A phenylalanine on a helix near the N-terminus stands out at this site, with a methionine, an isoleucine and a ring of polar side chains around it. The target is a four-helix bundle protein from Mangrovibacterium, and the binder is a 121-residue nanobody. All structures and outcomes here come from prediction, and none has been measured.

Target sequence: MTTPDQINFRNEMKIRLRTFVLDLLKMTEQIPYSQESKTLKAQLIRSGSSVYANYRAACRARSRNEFFAKLSIVVEEADETEMWLDLLILSEISNNDQTKRLHNESLEILKIMATARKNSN

Starting nanobody: DVQLQESGGGSVQAGGSLTLSCTASGLDWWLYDLGWYRQAPGKERELIATIQVMAFIKYKDSVQGRFIITRDNTGDNTKSTVTLQMNRLKPEDTAVYYCNTKNILTDEETWGQGTRVTVSS

Structure prediction before any mutation:
Amino acid sequence: MTTPDQINFRNEMKIRLRTFVLDLLKMTEQIPYSQESKTLKAQLIRSGSSVYANYRAACRARSRNEFFAKLSIVVEEADETEMWLDLLILSEISNNDQTKRLHNESLEILKIMATARKNSN
Amino acid sequence: DVQLQESGGGSVQAGGSLTLSCTASGLDWWLYDLGWYRQAPGKERELIATIQVMAFIKYKDSVQGRFIITRDNTGDNTKSTVTLQMNRLKPEDTAVYYCNTKNILTDEETWGQGTRVTVSS
Repeated sequence: MTTPDQINFRNEMKIRLRTFVLDLLKMTEQIPYSQESKTLKAQLIRSGSSVYANYRAACRARSRNEFFAKLSIVVEEADETEMWLDLLILSEISNNDQTKRLHNESLEILKIMATARKNSN
Repeated sequence: DVQLQESGGGSVQAGGSLTLSCTASGLDWWLYDLGWYRQAPGKERELIATIQVMAFIKYKDSVQGRFIITRDNTGDNTKSTVTLQMNRLKPEDTAVYYCNTKNILTDEETWGQGTRVTVSS
């Protein structure tokens, strides 16, 4: 059954993920246009918003097995989001402090979600 | 640095109850497992109960249903209080109980000083 601690965690994590997506939008808005930057921005925004959307779906799971399955999708999208941020930095398309902070945040989100998936199985 | 303050413990007759408390400070609770271990004389330290990332709870089989672990976070991500309610205590529960934190990124652990629990028959 869902405990008060689990409810609090879920609510706080939704806020954290929402903030992360909003910050991704702000950061990518500042990137000058190029064919390469357009592609990387679109992919990052898609995967980052998918982390948030799929986490919300995982929170509605009706069983431990369903939660594990939904959270596995979250982990995949978080891993992809980390990769796009890494590429923005390494390509120097966006390598400022804001982008590096968001990359660090994506690494934390990924570790939290992967650990939680392991704990749920 | 993570700092732990333990309280509670003492002596009780079999069938009695005790409550242990541990306040952890200096941590980002998103990234830590928190729990209780115990060590009886001449025995290895063993995990009793843990609150894991995303608030998953695990108990040692022999205490499940008798011990209740809870955590109280107040929205301040740097402080957590973990409580172990120990009911229907048995002489074999006699041990020194240790609060523990483990960072899921680094695997670093912090241990409390230990709190003696004695259950007499």

Numbering is sequential along each chain rather than by an antibody scheme, and mutations are always in the binder. That phenylalanine is the target's F9. At the start, the binder's CDR1 and CDR2 both touch it, while CDR3 lies against the target's K111 and T115.

Trial 1 is I51T+F56N, both in CDR2. I51 only grazes the target's D5, whereas F56 rests against R64, F67, A116, N119 and S120. The pair is expected to hurt badly, and no reliable complex emerges. Losing the broad aromatic contact is a plausible cause, but the two mutations cannot be separated.

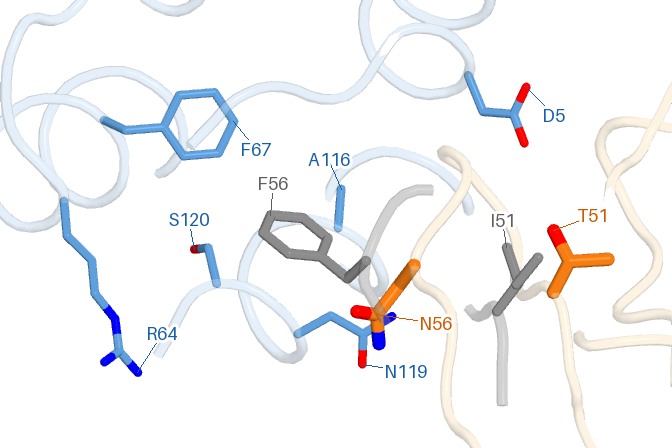
I51T+F56N near the target's D5, R64, F67 and N119, with old side chains gray, new ones orange and target residues blue. Dashes in these pictures mark polar contacts in a single prediction; the discussion ignores those that don't recur across predictions.

Trial 2, F56R, changes only the ring that lies on the target's F67 and its neighbors. The predicted effect is strongly negative. The binder has no dependable placement, perhaps because a positive charge suits neither the nonpolar F67 nor the like-charged R64.

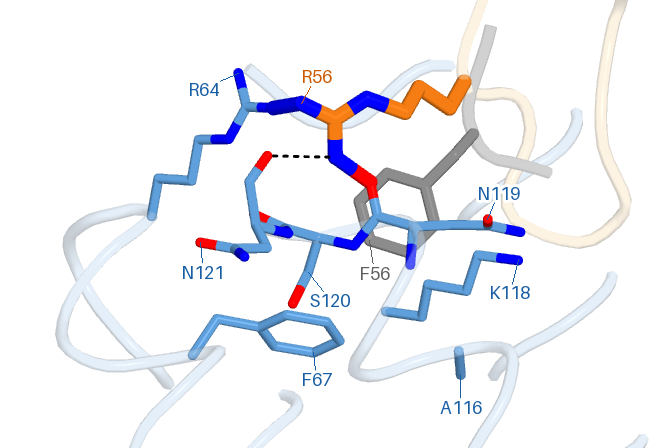
F56R beside the target's R64, F67, A116 and N119.

Trial 3 is L105E in CDR3, where the leucine leans on the target's K111. This is expected to hurt severely, leaving the binding mode unresolved. Although glutamate could pair with lysine, the leucine probably uses the lysine's hydrocarbon stem, and the target's E108 is nearby to repel an acid.

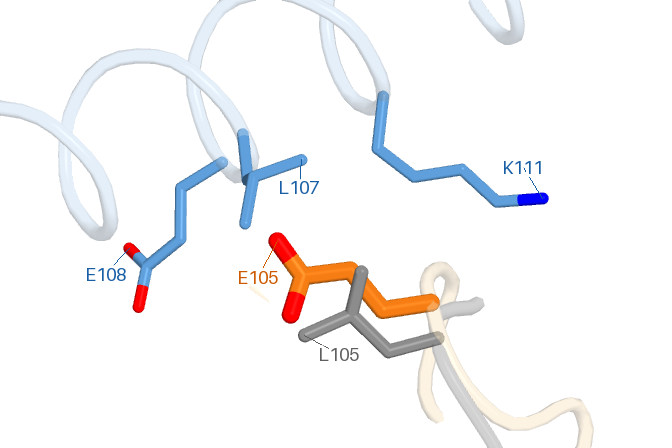
L105E laid onto the earlier design's pose, near the target's L107, E108 and K111.

Trial 4, F56M, again replaces the ring that spans the target's R64 to S120 patch. The predicted effect is neutral, so F56 stays. Methionine keeps F67, A116, N119 and S120 but loses R64. The binder's M54 trades the target's F67 for M113, and new hydrogen bonds join Q52 to the target's N119 and the A55 backbone to its Q6. Nonpolar bulk seems to matter more here than aromaticity.

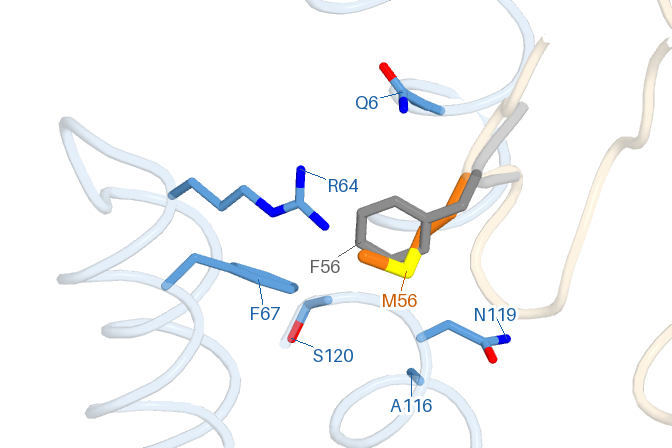
F56M with the target's R64, F67, A116, N119 and S120.

Trial 5 combines L31I+L105V. L31, in CDR1, touches the target's I112, and L105 touches K111. These are expected to make little difference and are not kept. Both contacts survive, and I31 also reaches E108, suggesting some tolerance for other aliphatic shapes.

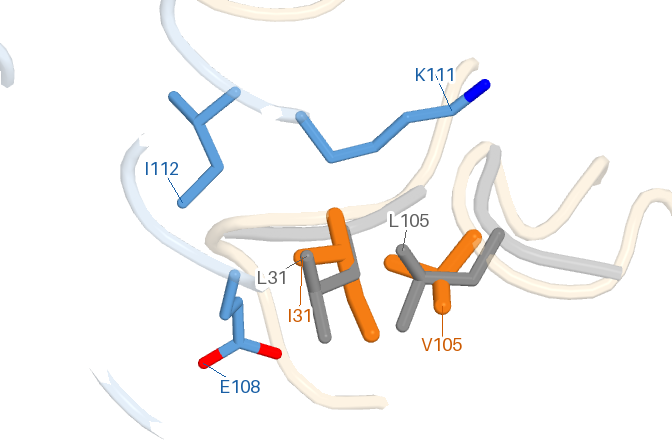
L31I+L105V facing the target's E108, K111 and I112.

In trial 6, A55G removes a CDR2 methyl group that sits against the target's D5 and Q6. The predicted effect is negative. Glycine merely brushes T3, D5 and Q6, so the methyl probably supplies useful packing and may also steady the loop.

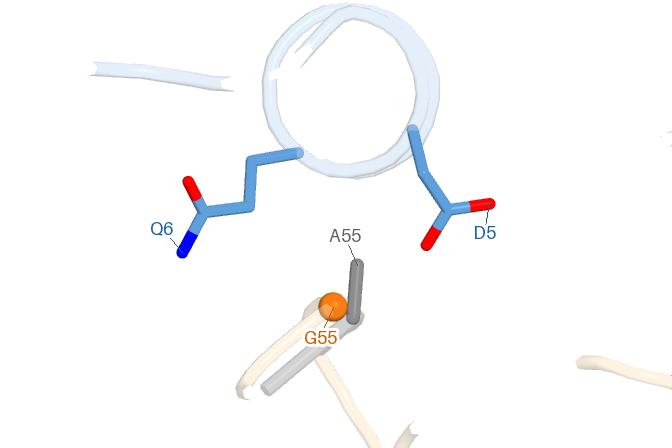
A55G next to the target's D5 and Q6.

Trial 7 is V53D+L105D. V53, in CDR2, contacts the target's I112 and T115, while L105 meets K111. Together they are expected to hurt greatly, and no trustworthy complex forms in the model. Both put a charge where hydrocarbon was packed. That fits the L105E result, but leaves the share of V53D unknown.

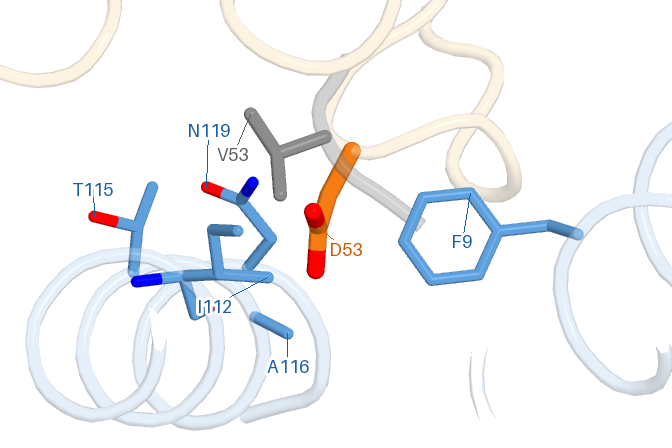
V53D laid onto the earlier design's pose, among the target's F9, I112, T115 and A116.

Trial 8, W29S, replaces a CDR1 tryptophan lying on the target's F9. It is expected to hurt. Serine makes no lasting contact, and the binder's W30 and V53 lose the target's R16 and T115, respectively. Hydrogen bonds appear from W30 and N77 to the target's E12, as does a salt bridge from D107 to its K111. These apparently do not make up for the lost packing.

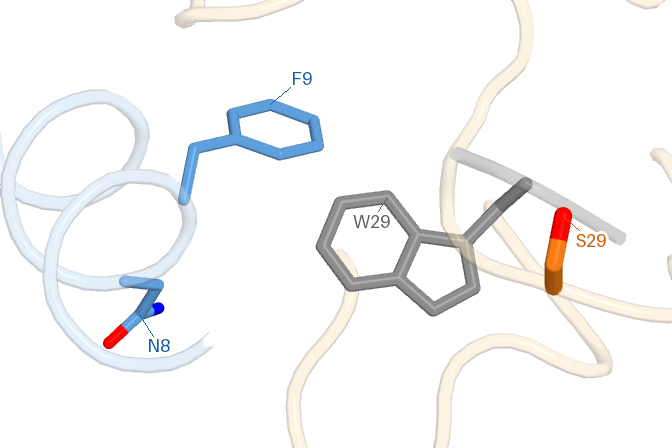
W29S near the target's N8 and F9.

Trial 9, A55Q, lengthens the alanine that touches the target's D5 and Q6. Here the predicted effect is heavily negative. Glutamine keeps both and reaches F9, but the binder's W30, M54 and F56 lose the target's R16, F67 and R64, respectively. The longer side chain may wedge the surfaces apart. With glycine also unfavorable, alanine looks like the size that fits.

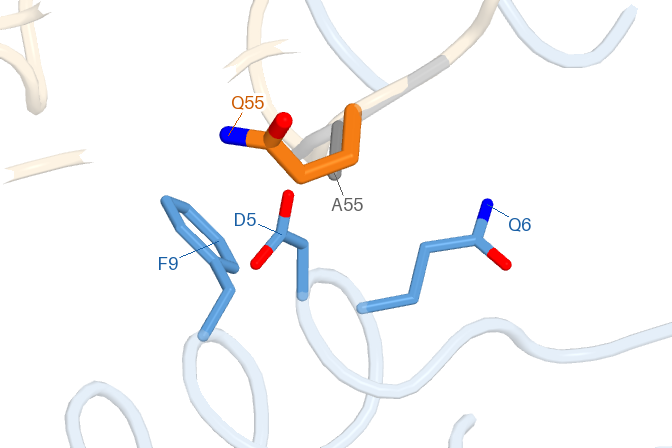
A55Q against the target's D5, Q6 and F9.

Trial 10 is W30F, at a CDR1 residue covering the target's F9, E12, M13 and R16. It is expected to help, and the variant becomes the best design so far. Phenylalanine holds all those contacts and adds I112. The binder's D28 gains a salt bridge with the target's R16, and L105 reaches its E108. The smaller ring probably settles better between the helices.

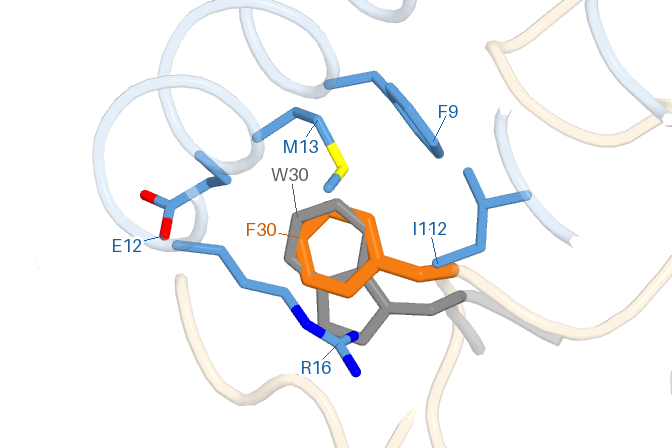
W30F amid the target's F9, E12, M13, R16 and I112.

Trial 11 adds I104T to the W30F design. This CDR3 isoleucine lies on the target's K111 and T115, and its backbone hydrogen-bonds to K111. The predicted effect is negative, and the mutation is dropped. Threonine keeps the hydrogen bond and T115 but no longer packs against K111. The binder's L31 picks up that lysine, while L105 loses the target's E108. A smaller, more polar side chain likely covers the lysine stem less well.

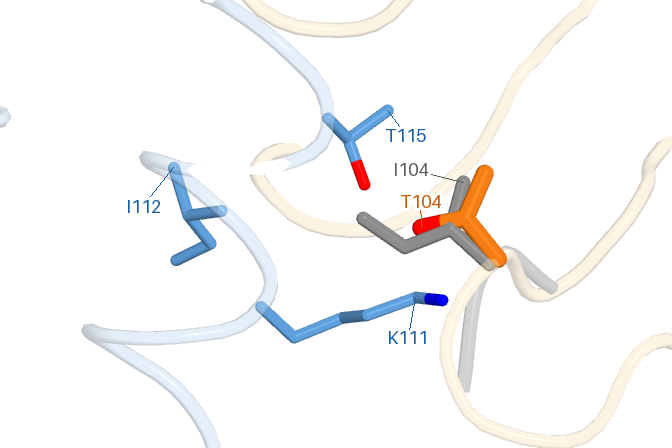
I104T alongside the target's K111, I112 and T115.

In trial 12, M54D replaces a CDR2 methionine nestled among the target's F9, Y55, F67 and A116. The predicted effect is positive, so M54D joins W30F in the best design so far. Aspartate gives up Y55 and F67 but keeps F9 and A116, forms a salt bridge with R10, and hydrogen-bonds to Q6 through its backbone. Neighbors shift too: the binder's V53 gains the target's F9 and A116, and I51 gains D5, while Q52, F56 and R71 lose packing on N119, F67 and D5, respectively. Having an arginine within reach probably lets this acid repay the lost nonpolar contact.

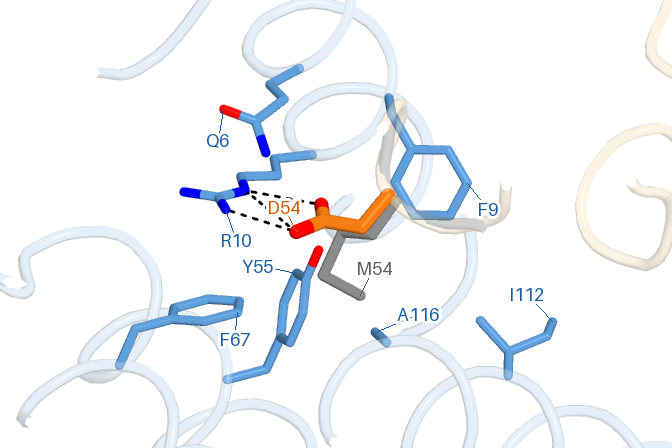
M54D with the target's Q6, F9, R10, Y55 and F67.

Trial 13 is D28I+I104R. In CDR1, D28 pairs with the target's R16 but also sits near the like-charged E108, and I104 lies on K111 and T115. The combination is expected to hurt a great deal, with no convincing docked structure. An arginine beside the target's K111 could be repelled, and the D28 salt bridge is removed, but neither mutation is tested alone.

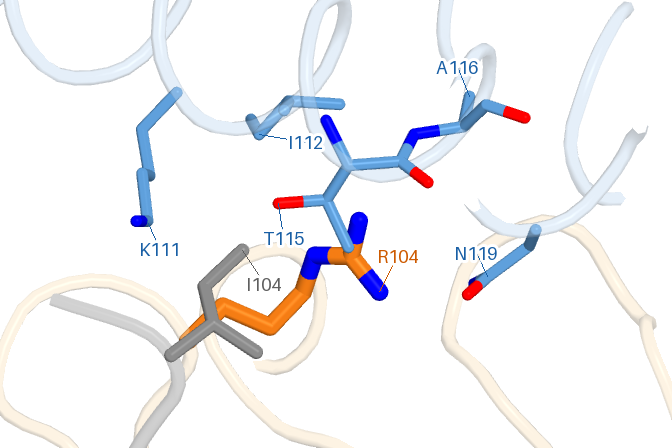
I104R laid onto the earlier design's pose, near the target's K111, I112 and T115.

Trial 14 is D54I+F56V. D54 holds the target's R10, Q6, F9 and A116, and F56 now touches N119 and S120. The predicted effect is sharply negative, and the binder's position becomes uncertain. Removing the salt bridge, shortening residue 56 or placing β-branched residues in this loop could each contribute.

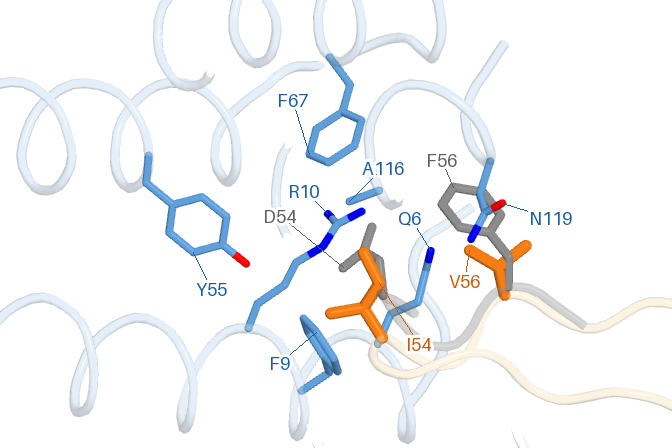
D54I+F56V laid onto the earlier design's pose, by the target's Q6, R10, F67 and N119.

Trial 15 is W29L+V53I. W29 now touches the target's F9 and E12, while V53 contacts F9, I112, T115 and A116 and makes a backbone hydrogen bond to N119. This pair is expected to help, and both mutations are kept. Leucine retains the tryptophan's contacts, and isoleucine retains all of valine's except I112. The binder's Q52 and F56 regain the target's N119 and F67, and D54 packs against R10. D28 moves away from both R16 and E108, and L31 also leaves E108. The new shapes may fit better around F9, though neither can be credited alone.

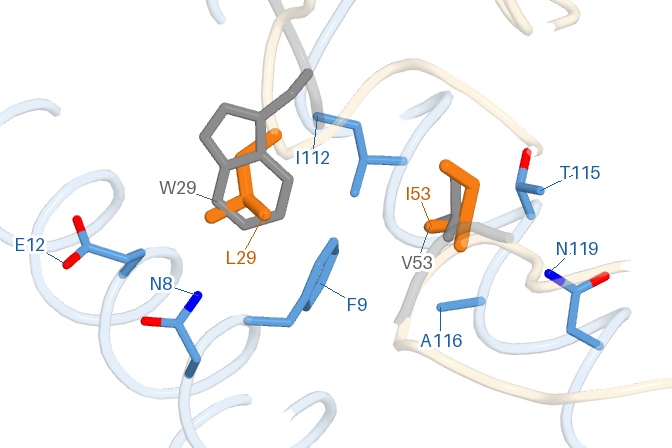
W29L+V53I around the target's F9, E12, T115, A116 and N119.

The best design overall carries W29L+W30F+V53I+M54D. It is predicted to bind far better than the start, with a confidently modelled interface.

Final nanobody: DVQLQESGGGSVQAGGSLTLSCTASGLDLFLYDLGWYRQAPGKERELIATIQIDAFIKYKDSVQGRFIITRDNTGDNTKSTVTLQMNRLKPEDTAVYYCNTKNILTDEETWGQGTRVTVSS

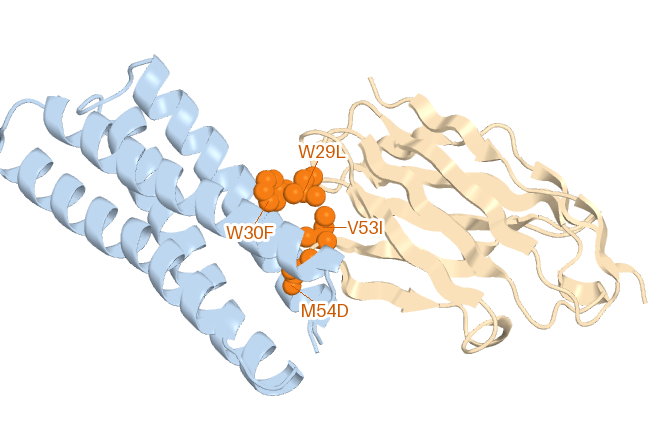
The whole final complex, with the target pale blue, the binder pale orange and side chains that differ from the start as orange spheres.

Against this target, the predictions favor nonpolar cover over F9 and I112. In the binder, that means phenylalanine over tryptophan at 30, a sizable hydrophobic residue at 29, and aliphatic ones at 31 and 53. Position 54 favors aspartate, paired with the target's R10, and 55 favors alanine over glycine or glutamine. Position 56 takes phenylalanine or methionine near the target's F67, and 104 and 105 do best with aliphatic side chains along its K111. At the rim, the binder's framework adds a salt bridge from R71 and a hydrogen bond from N73 to the target's D5, plus a hydrogen bond from N77 to its N8.

The predictions disfavor serine at 29, threonine at 104, arginine at 56 and an acid at 105. Charges at 53 and 104 are also suspect, though tried only alongside other mutations. A charged target residue does not always call for the opposite charge: the modelled binder gains from an acid beside R10, but does better meeting K111 with hydrocarbon.